Biochemist: How does a helical minibinder cover a greasy surface while also satisfying the charged and polar groups around it? That is the problem posed by this site on a nitroreductase family deazaflavin-dependent oxidoreductase from Actinomycetota.

The target is: MSIDRSELTRQGFQALNSVVEPTVRSGFANPWPIGGGLVLLETMGRKSGVWRSVPLVSTRVGDTLVVSTVRSNSLWLKNIEAHERVRVWLHGKRRTGTAMIDRGPLNTAVIRLD

The starting binder is: MSEEEKREIEEFKKYNEAKYKFFDKYKEFLKEEGKSDDEIDEIAEEMINDFDALFMIIKFATGDIVLAANKMIKIIAEFEKLLEQ

A model of the two together, with the target as the first chain:
């Protein structure tokens, strides 16, 4: 059975994600208590009702993380607006926190870790 | 600004250009498959976030923004081939 173009593309992105998410979840390139890096953010899917993970570049100061995007229709923004409690994987440990959204030309989530 | 900083900026710009060019092409591909606008935005955004994360992984692993950008441009080209067969 031949694989069509759509299936090959999906398999390619699945393979990419299968490397990226575990690497970030394990703590690689995560920000130290002051600095920037990758975090794995988990938000509650507003339609699905399950936790959804997304790797994001974040800046960090202590127990505060900042993530942003210029795209106002990002799923993680909408999920946070519906459910402010989030989880963040930092240095191999899952932390919980509360996110606050500031909409504008640059959409920002400020995450206060517990 | 140093010559190395200018080169880093230029190569990062090339990565962003390749990324968003692919983003637009992939969205058209998904539209032709009959995906809704909401599905297209979600799927394409996951791709962008994964590309940026991989860029950062390579940058942290090598300490070299230029190398990371150039490797990502090649990776994006492979994804373009997948779209075209």
């Amino acid at each position: 059975m031949s694989i069509d173009r759509s299936e090959l593309t999906r398999q390619g992105f699945q393979a990419l994600n299968s490397v990226v998410e575990p690497t970030v979840r394990s703590g690689f390139a995560n920000p130290w208590p002051i600095g920037g890096g990758l975090v794995l953010l988990e938000t509650m899917g507003r339609k699905s009702g399950v936790w959804r993970s997304v790797p994001l570049v974040s800046t960090r100061v202590g127990d505060t993380l900042v993530v942003s995007t210029v795209r106002s229709n990002s799923l993680w923004l909408k999920n946070i607006e519906a459910h402010e409690r989030v989880r963040v994987w930092l240095h191999g440990k899952r932390r919980t926190g509360t996110a606050m959204i500031d909409r504008g030309p640059l959409n920002t989530a400020v995450i206060r870790l517990d | 600004m140093s010559e190395e900083e200018k080169r880093e900026i230029e190569e990062f710009k090339k990565y962003n250009e390749a990324k968003y060019k692919f983003f637009d092409k992939y969205k058209e591909f998904l539209k032709e498959e009959g995906k809704s606008d909401d599905e297209i935005d979600e799927i394409a955004e996951e791709m962008i976030n994964d590309f940026d994360a991989l860029f950062m992984i390579i940058k942290f692993a090598t300490g070299d923004i230029v190398l990371a950008a150039n490797k990502m441009i090649k990776i994006i080209a492979e994804f373009e081939k997948l779209l075209e067969q």

Structural biologist: All the structures and outcomes here are computed by a prediction model, not measured. Each design is compared with the parent, the best binder up to that point.

Biochemist: Would Ala61Gln, in the binder's second helix, be worth keeping?

Structural biologist: No, predicted binding declines. Alanine only grazes target Phe28, whereas glutamine rests against it. A polar amide may be a poor partner for that ring.

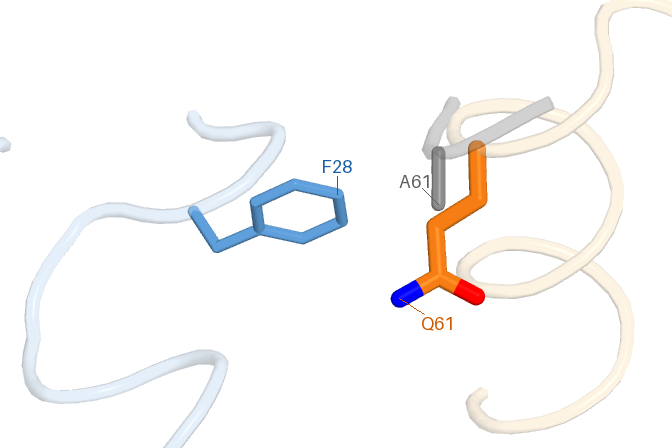
Ala61Gln beside target Phe28, with the old side chain gray, the new one orange and target residues blue. These views use one predicted model apiece and draw its polar contacts as dashes; the text follows the consensus of the predictions, so the two can differ.

Biochemist: Does the binder do better with Phe79Glu, in its third helix?

Structural biologist: No, it is predicted to bind far worse. Phenylalanine covers target Gly12, Phe13 and Leu16. The glutamate design cannot be placed reliably, but burying a charge on that nonpolar patch is probably costly.

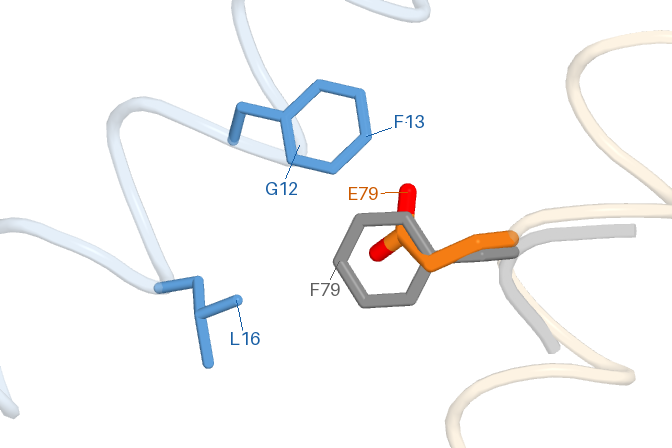
Phe79Glu with target Gly12, Phe13 and Leu16.

Biochemist: Does the Ala53Leu design hold on as well as the parent?

Structural biologist: No, its modelled hold is much weaker. This second-helix alanine fits against target Leu38 and Pro55. With leucine no trustworthy arrangement emerges, possibly because there is too little room.

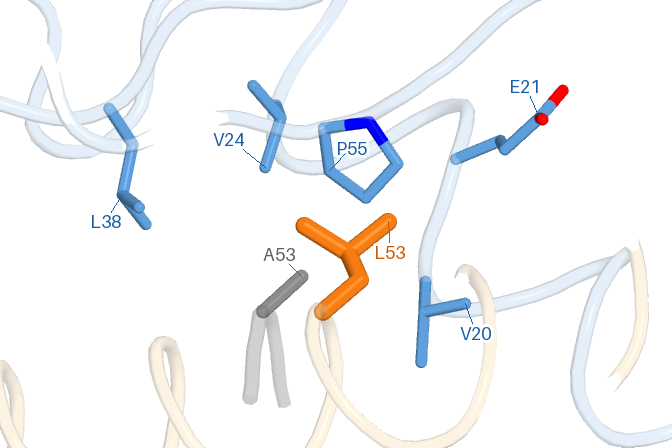
Ala53Leu among target Val20, Glu21, Val24, Leu38 and Pro55.

Biochemist: If I introduce Leu83Met near the binder's C-terminus, does binding go down?

Structural biologist: No, it is predicted to hold steady. Leucine touches target Thr9 and makes a backbone hydrogen bond to target Arg5. With methionine the backbone bond goes to Thr9, apparently an even trade.

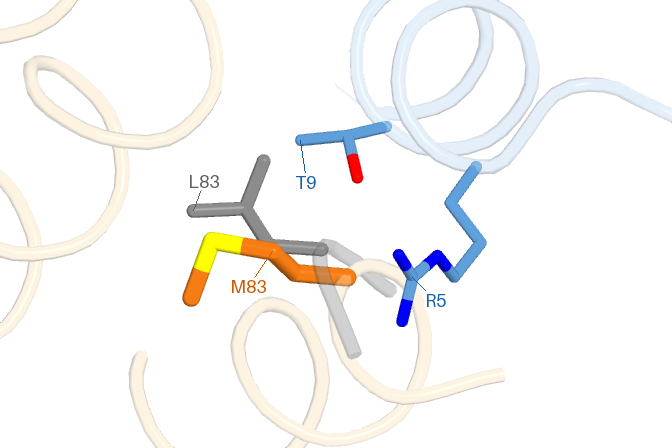
Leu83Met near target Arg5 and Thr9.

Biochemist: Is Glu45Trp, in the second helix, a neutral substitution?

Structural biologist: No, it is predicted to be severely detrimental. Glutamate forms a salt bridge with target Arg71 and hydrogen bonds to target Ser74 and the Leu75 backbone. The tryptophan design has no dependable placement, though a bulky indole is unlikely to replace that network.

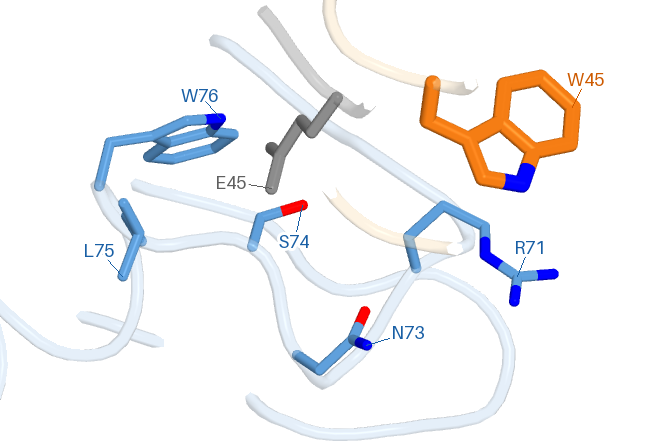
Glu45Trp with target Arg71, Ser74, Leu75 and their neighbors.

Biochemist: Would Ala61Val be worth adopting?

Structural biologist: No, computed binding declines. Valine reaches target Phe28, but binder Glu45 loses its bond to target Ser74, and binder Phe79 leaves target Leu16. Since polar and nonpolar replacements both suffer, size may be the shared problem.

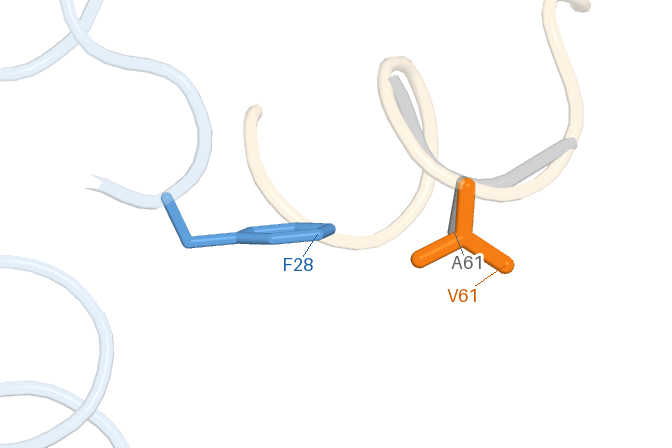
Ala61Val beside target Phe28.

Biochemist: Is binding better with Phe23Trp, in the first helix?

Structural biologist: No, it is predicted to be about the same. The larger ring lies against target Arg71, which phenylalanine hardly reaches. Binder Glu42 loses its salt bridge to target Arg52, perhaps offsetting that gain.

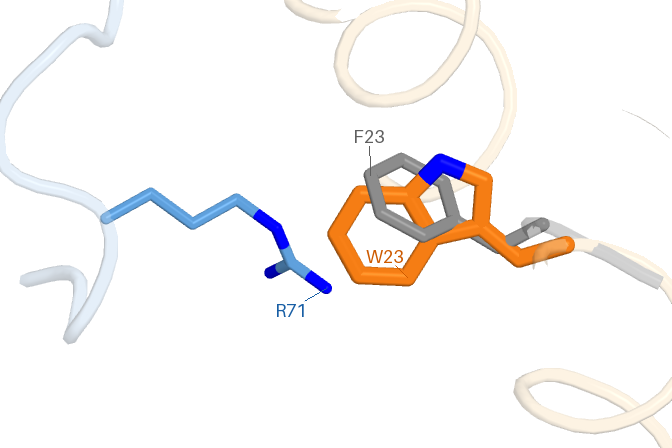
Phe23Trp beside target Arg71.

Biochemist: Does the Phe60Tyr design still hold on as well?

Structural biologist: Yes, just as well in the model. Either ring on the second helix meets target Phe28 and Ala29, so the hydroxyl seems to be accommodated without adding anything.

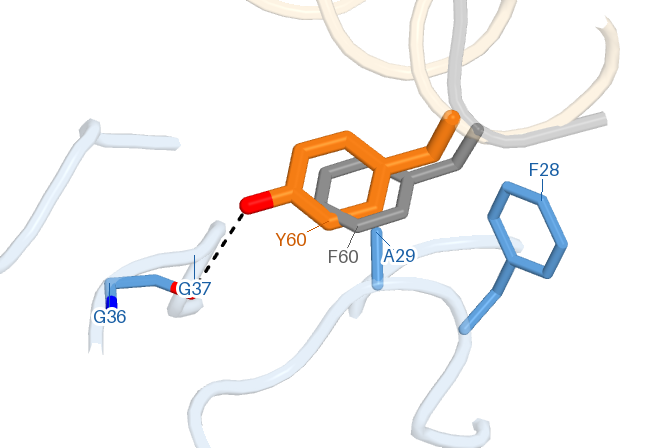
Phe60Tyr with target Phe28, Ala29, Gly36 and Gly37.

Biochemist: If I introduce Phe79Met, does binding go down?

Structural biologist: Yes, predicted binding drops. Methionine keeps target Phe13 but loses Gly12 and Leu16. The penalty is milder than with glutamate, suggesting that the patch rewards both nonpolar character and a ring's breadth.

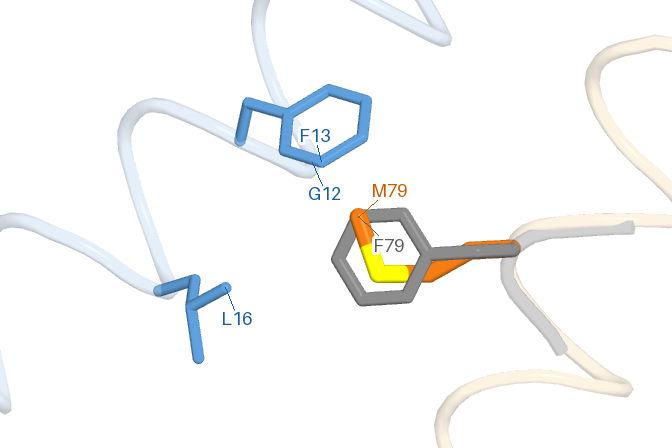
Phe79Met with target Gly12, Phe13 and Leu16.

Biochemist: Is Phe51Trp, in the second helix, neutral?

Structural biologist: Yes, it is predicted to be neutral. Phenylalanine contacts target Phe13 and Leu16, while tryptophan retains only Leu16. Other binder residues also cover Phe13, which may make that contact dispensable.

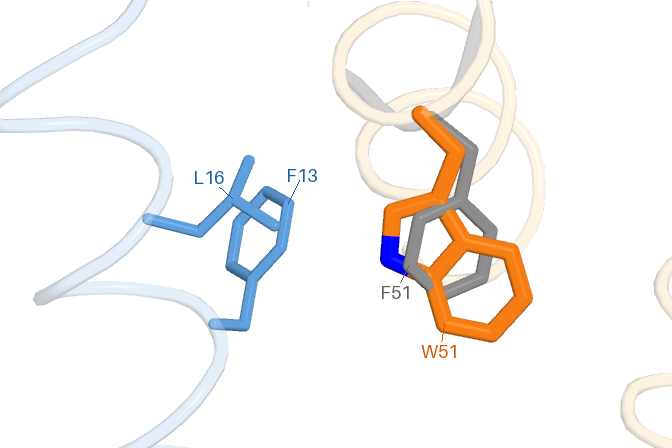
Phe51Trp near target Phe13 and Leu16.

Biochemist: Would Asp50Arg, next door, be worth keeping?

Structural biologist: Yes, predicted binding improves, and this design becomes the parent. Aspartate touches target Leu16 and hydrogen bonds to Asn17. Arginine gives up Leu16 but keeps the Asn17 bond, adds a salt bridge to target Glu21, bonds to the target's Ser53 backbone and lies along its Phe13 and Pro55. Replacing an acid near Glu21 with a long, positive side chain plausibly explains the gain, even though binder Glu42 loses its bridge to target Arg52.

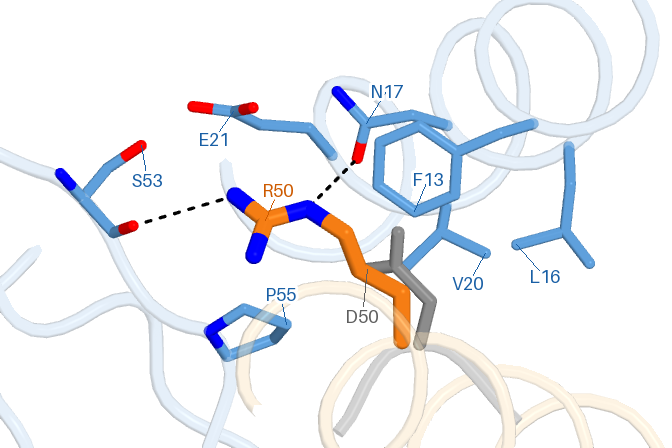
Asp50Arg among target Phe13, Asn17, Glu21, Ser53 and Pro55.

Biochemist: Does this parent bind better with Met47Tyr?

Structural biologist: No, the prediction is about the same. Both side chains reach from the second helix to target Phe13, and the ring finds no additional partner.

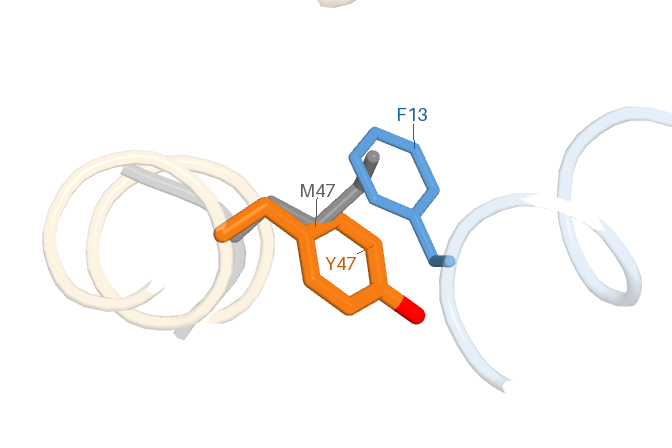
Met47Tyr beside target Phe13.

Biochemist: With Phe29Val in the first helix, does the binder still hold on as well?

Structural biologist: Yes, and even better in the model, so Val29 joins Arg50 in the parent. Phenylalanine contacts target Arg5 and Ser6, and valine only Arg5. However, binder Glu32 gains a salt bridge to Arg5, while binder Glu33 bonds to the Arg5 backbone and touches target Asp4. Binder Leu83 loses its backbone bond to Arg5. The smaller side chain may let the target's N-terminal segment settle against those glutamates.

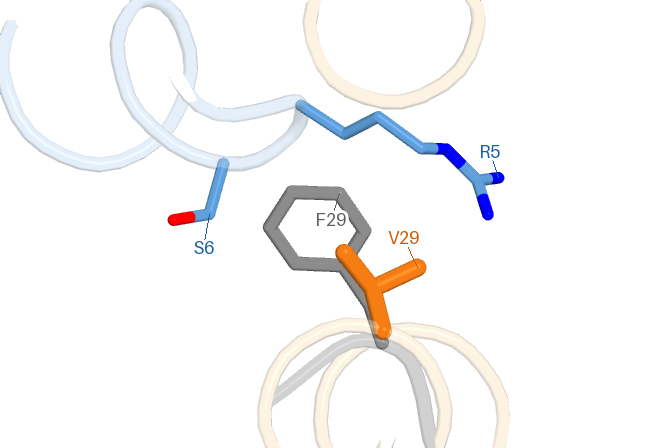
Phe29Val near target Arg5 and Ser6.

Biochemist: If I introduce Ile57Val in the second helix, does binding go down?

Structural biologist: Yes, it is expected to drop. Isoleucine spans target Val20, Thr23, Phe28 and Leu38. Valine, a carbon shorter, loses Val20 and Leu38, probably leaving this hollow underfilled.

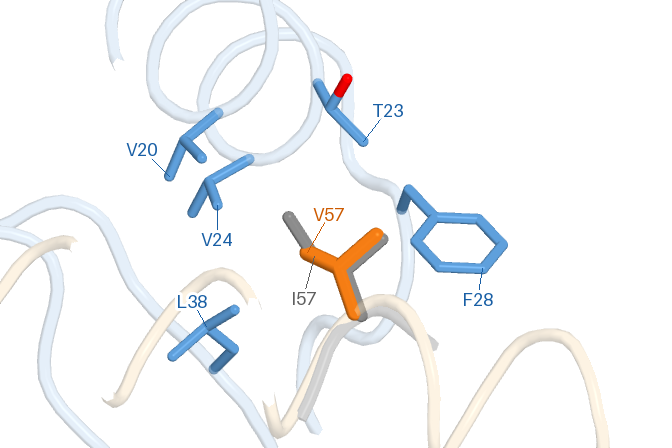
Ile57Val among target Val20, Thr23, Val24, Phe28 and Leu38.

Biochemist: Is Leu54Ile, a turn away, neutral?

Structural biologist: No, it is predicted to be highly detrimental. Both isomers touch target Leu16 and Val20, so the contacts don't explain it. Branching closer to the backbone might fit the helix or interface poorly, but that is conjecture.

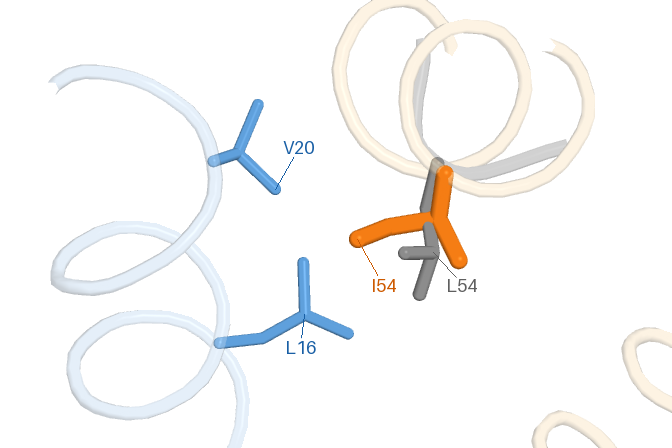
Leu54Ile with target Leu16 and Val20.

Biochemist: Would Met56Leu, on the same helix, be worth adopting?

Structural biologist: Not especially; computed binding barely changes. Methionine meets target Leu38 and Val57, and leucine only Leu38, so the longer reach seems to matter little.

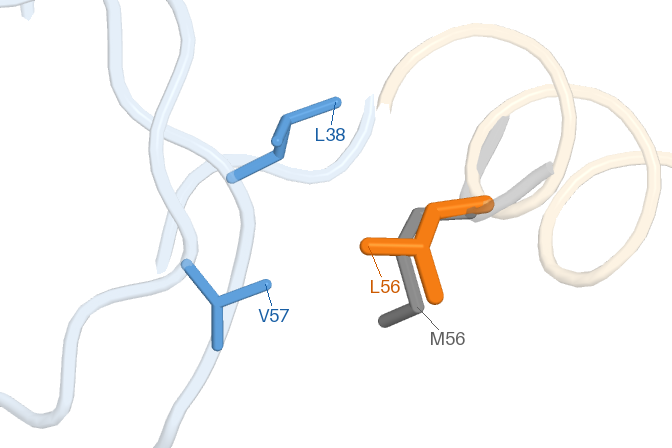
Met56Leu near target Leu38 and Val57.

Biochemist: Is binding better with Met47Ile?

Structural biologist: No, it is predicted to be worse. Isoleucine still touches target Phe13, but contacts shift elsewhere. Some appear, including a salt bridge from binder Asp38 to target Lys47, while binder Glu33 and Glu45 lose hydrogen bonds to the target's Arg5 backbone and Ser74, respectively. Since tyrosine is tolerated, branching near the backbone is a likelier cause than bulk.

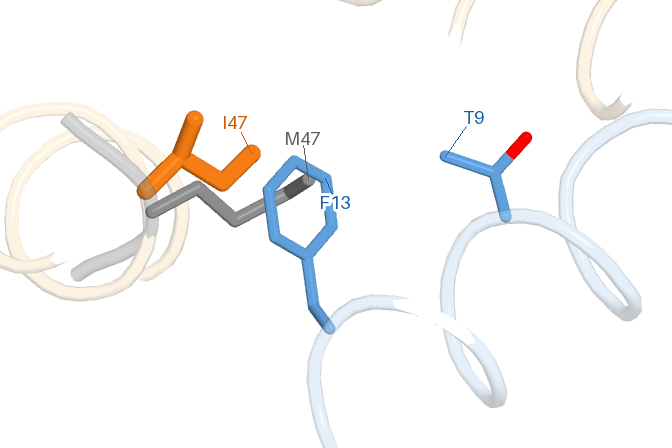
Met47Ile near target Thr9 and Phe13.

Biochemist: Does the Glu46Gln design hold on as well as the parent?

Structural biologist: Yes, just as well by prediction. This second-helix glutamate forms a salt bridge with target Arg52, whereas glutamine only brushes Arg52 and Phe13. The bridge apparently contributes little, as often happens where water competes for the charges.

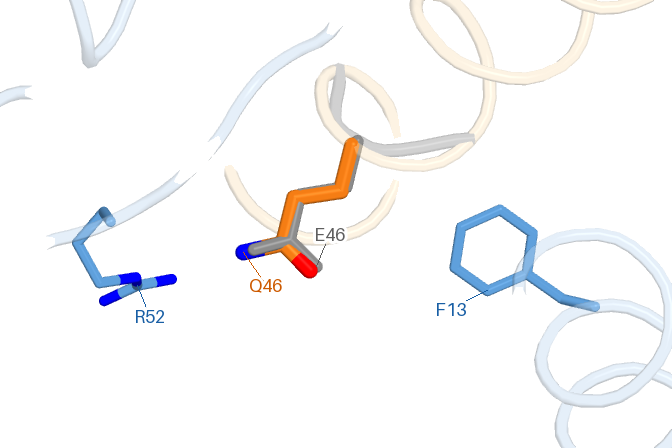
Glu46Gln with target Phe13 and Arg52.

Biochemist: If I introduce Leu83Phe, does binding go down?

Structural biologist: No, modelled binding holds steady. In this parent, leucine makes a backbone hydrogen bond to target Thr9. Phenylalanine leans on Thr9, and the backbone bond moves to target Arg5. As with methionine, the alternatives appear interchangeable.

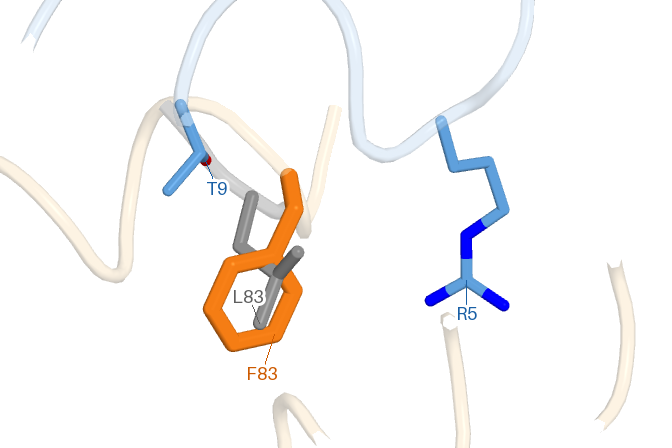
Leu83Phe near target Arg5 and Thr9.

Biochemist: Which design comes out best overall?

Structural biologist: The one carrying Asp50Arg and Phe29Val. It is predicted to bind far better than the starting binder, and its interface is modelled with confidence.

Its sequence is: MSEEEKREIEEFKKYNEAKYKFFDKYKEVLKEEGKSDDEIDEIAEEMINRFDALFMIIKFATGDIVLAANKMIKIIAEFEKLLEQ

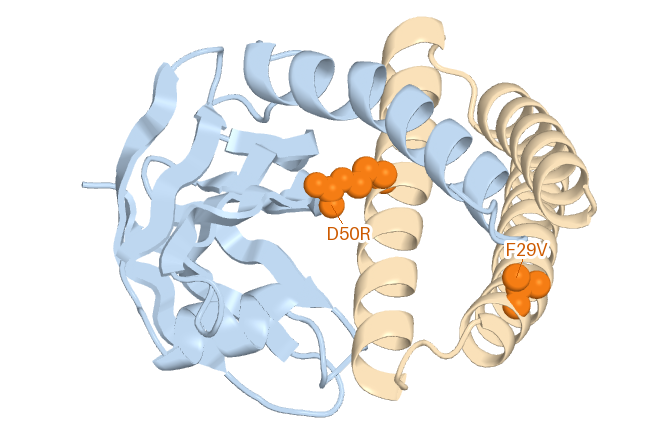
The whole final complex, with the target pale blue, the binder pale orange and the Phe29Val and Asp50Arg side chains as orange spheres.

Biochemist: So what does this target want from a binder?

Structural biologist: The predictions favor a closely fitted nonpolar core, carried mostly by the binder's second helix. That means a small Ala53 against target Leu38 and Pro55, Leu54 against target Leu16 and Val20, and Ile57 reaching target Val20 and Leu38. Binder Ala61 is best left small beside target Phe28, while the third helix lays the Phe79 ring across target Gly12, Phe13 and Leu16.

Around that core, they favor binder Arg50 facing target Asn17 and Glu21, and binder Glu45 accepting hydrogen bonds from target Ser74 and the Leu75 backbone. A compact Val29 suits the target's N-terminal segment, with binder Glu32 and Glu33 engaging its Arg5. Binder positions 23, 46, 51, 56, 60 and 83 tolerate the substitutions tried, as does 47 with tyrosine.

The predictions argue against enlarging binder position 53 or 61, shortening 57, putting isoleucine at 47 or 54, placing tryptophan at 45, or exchanging the ring at 79 for a flexible chain or, above all, an acid.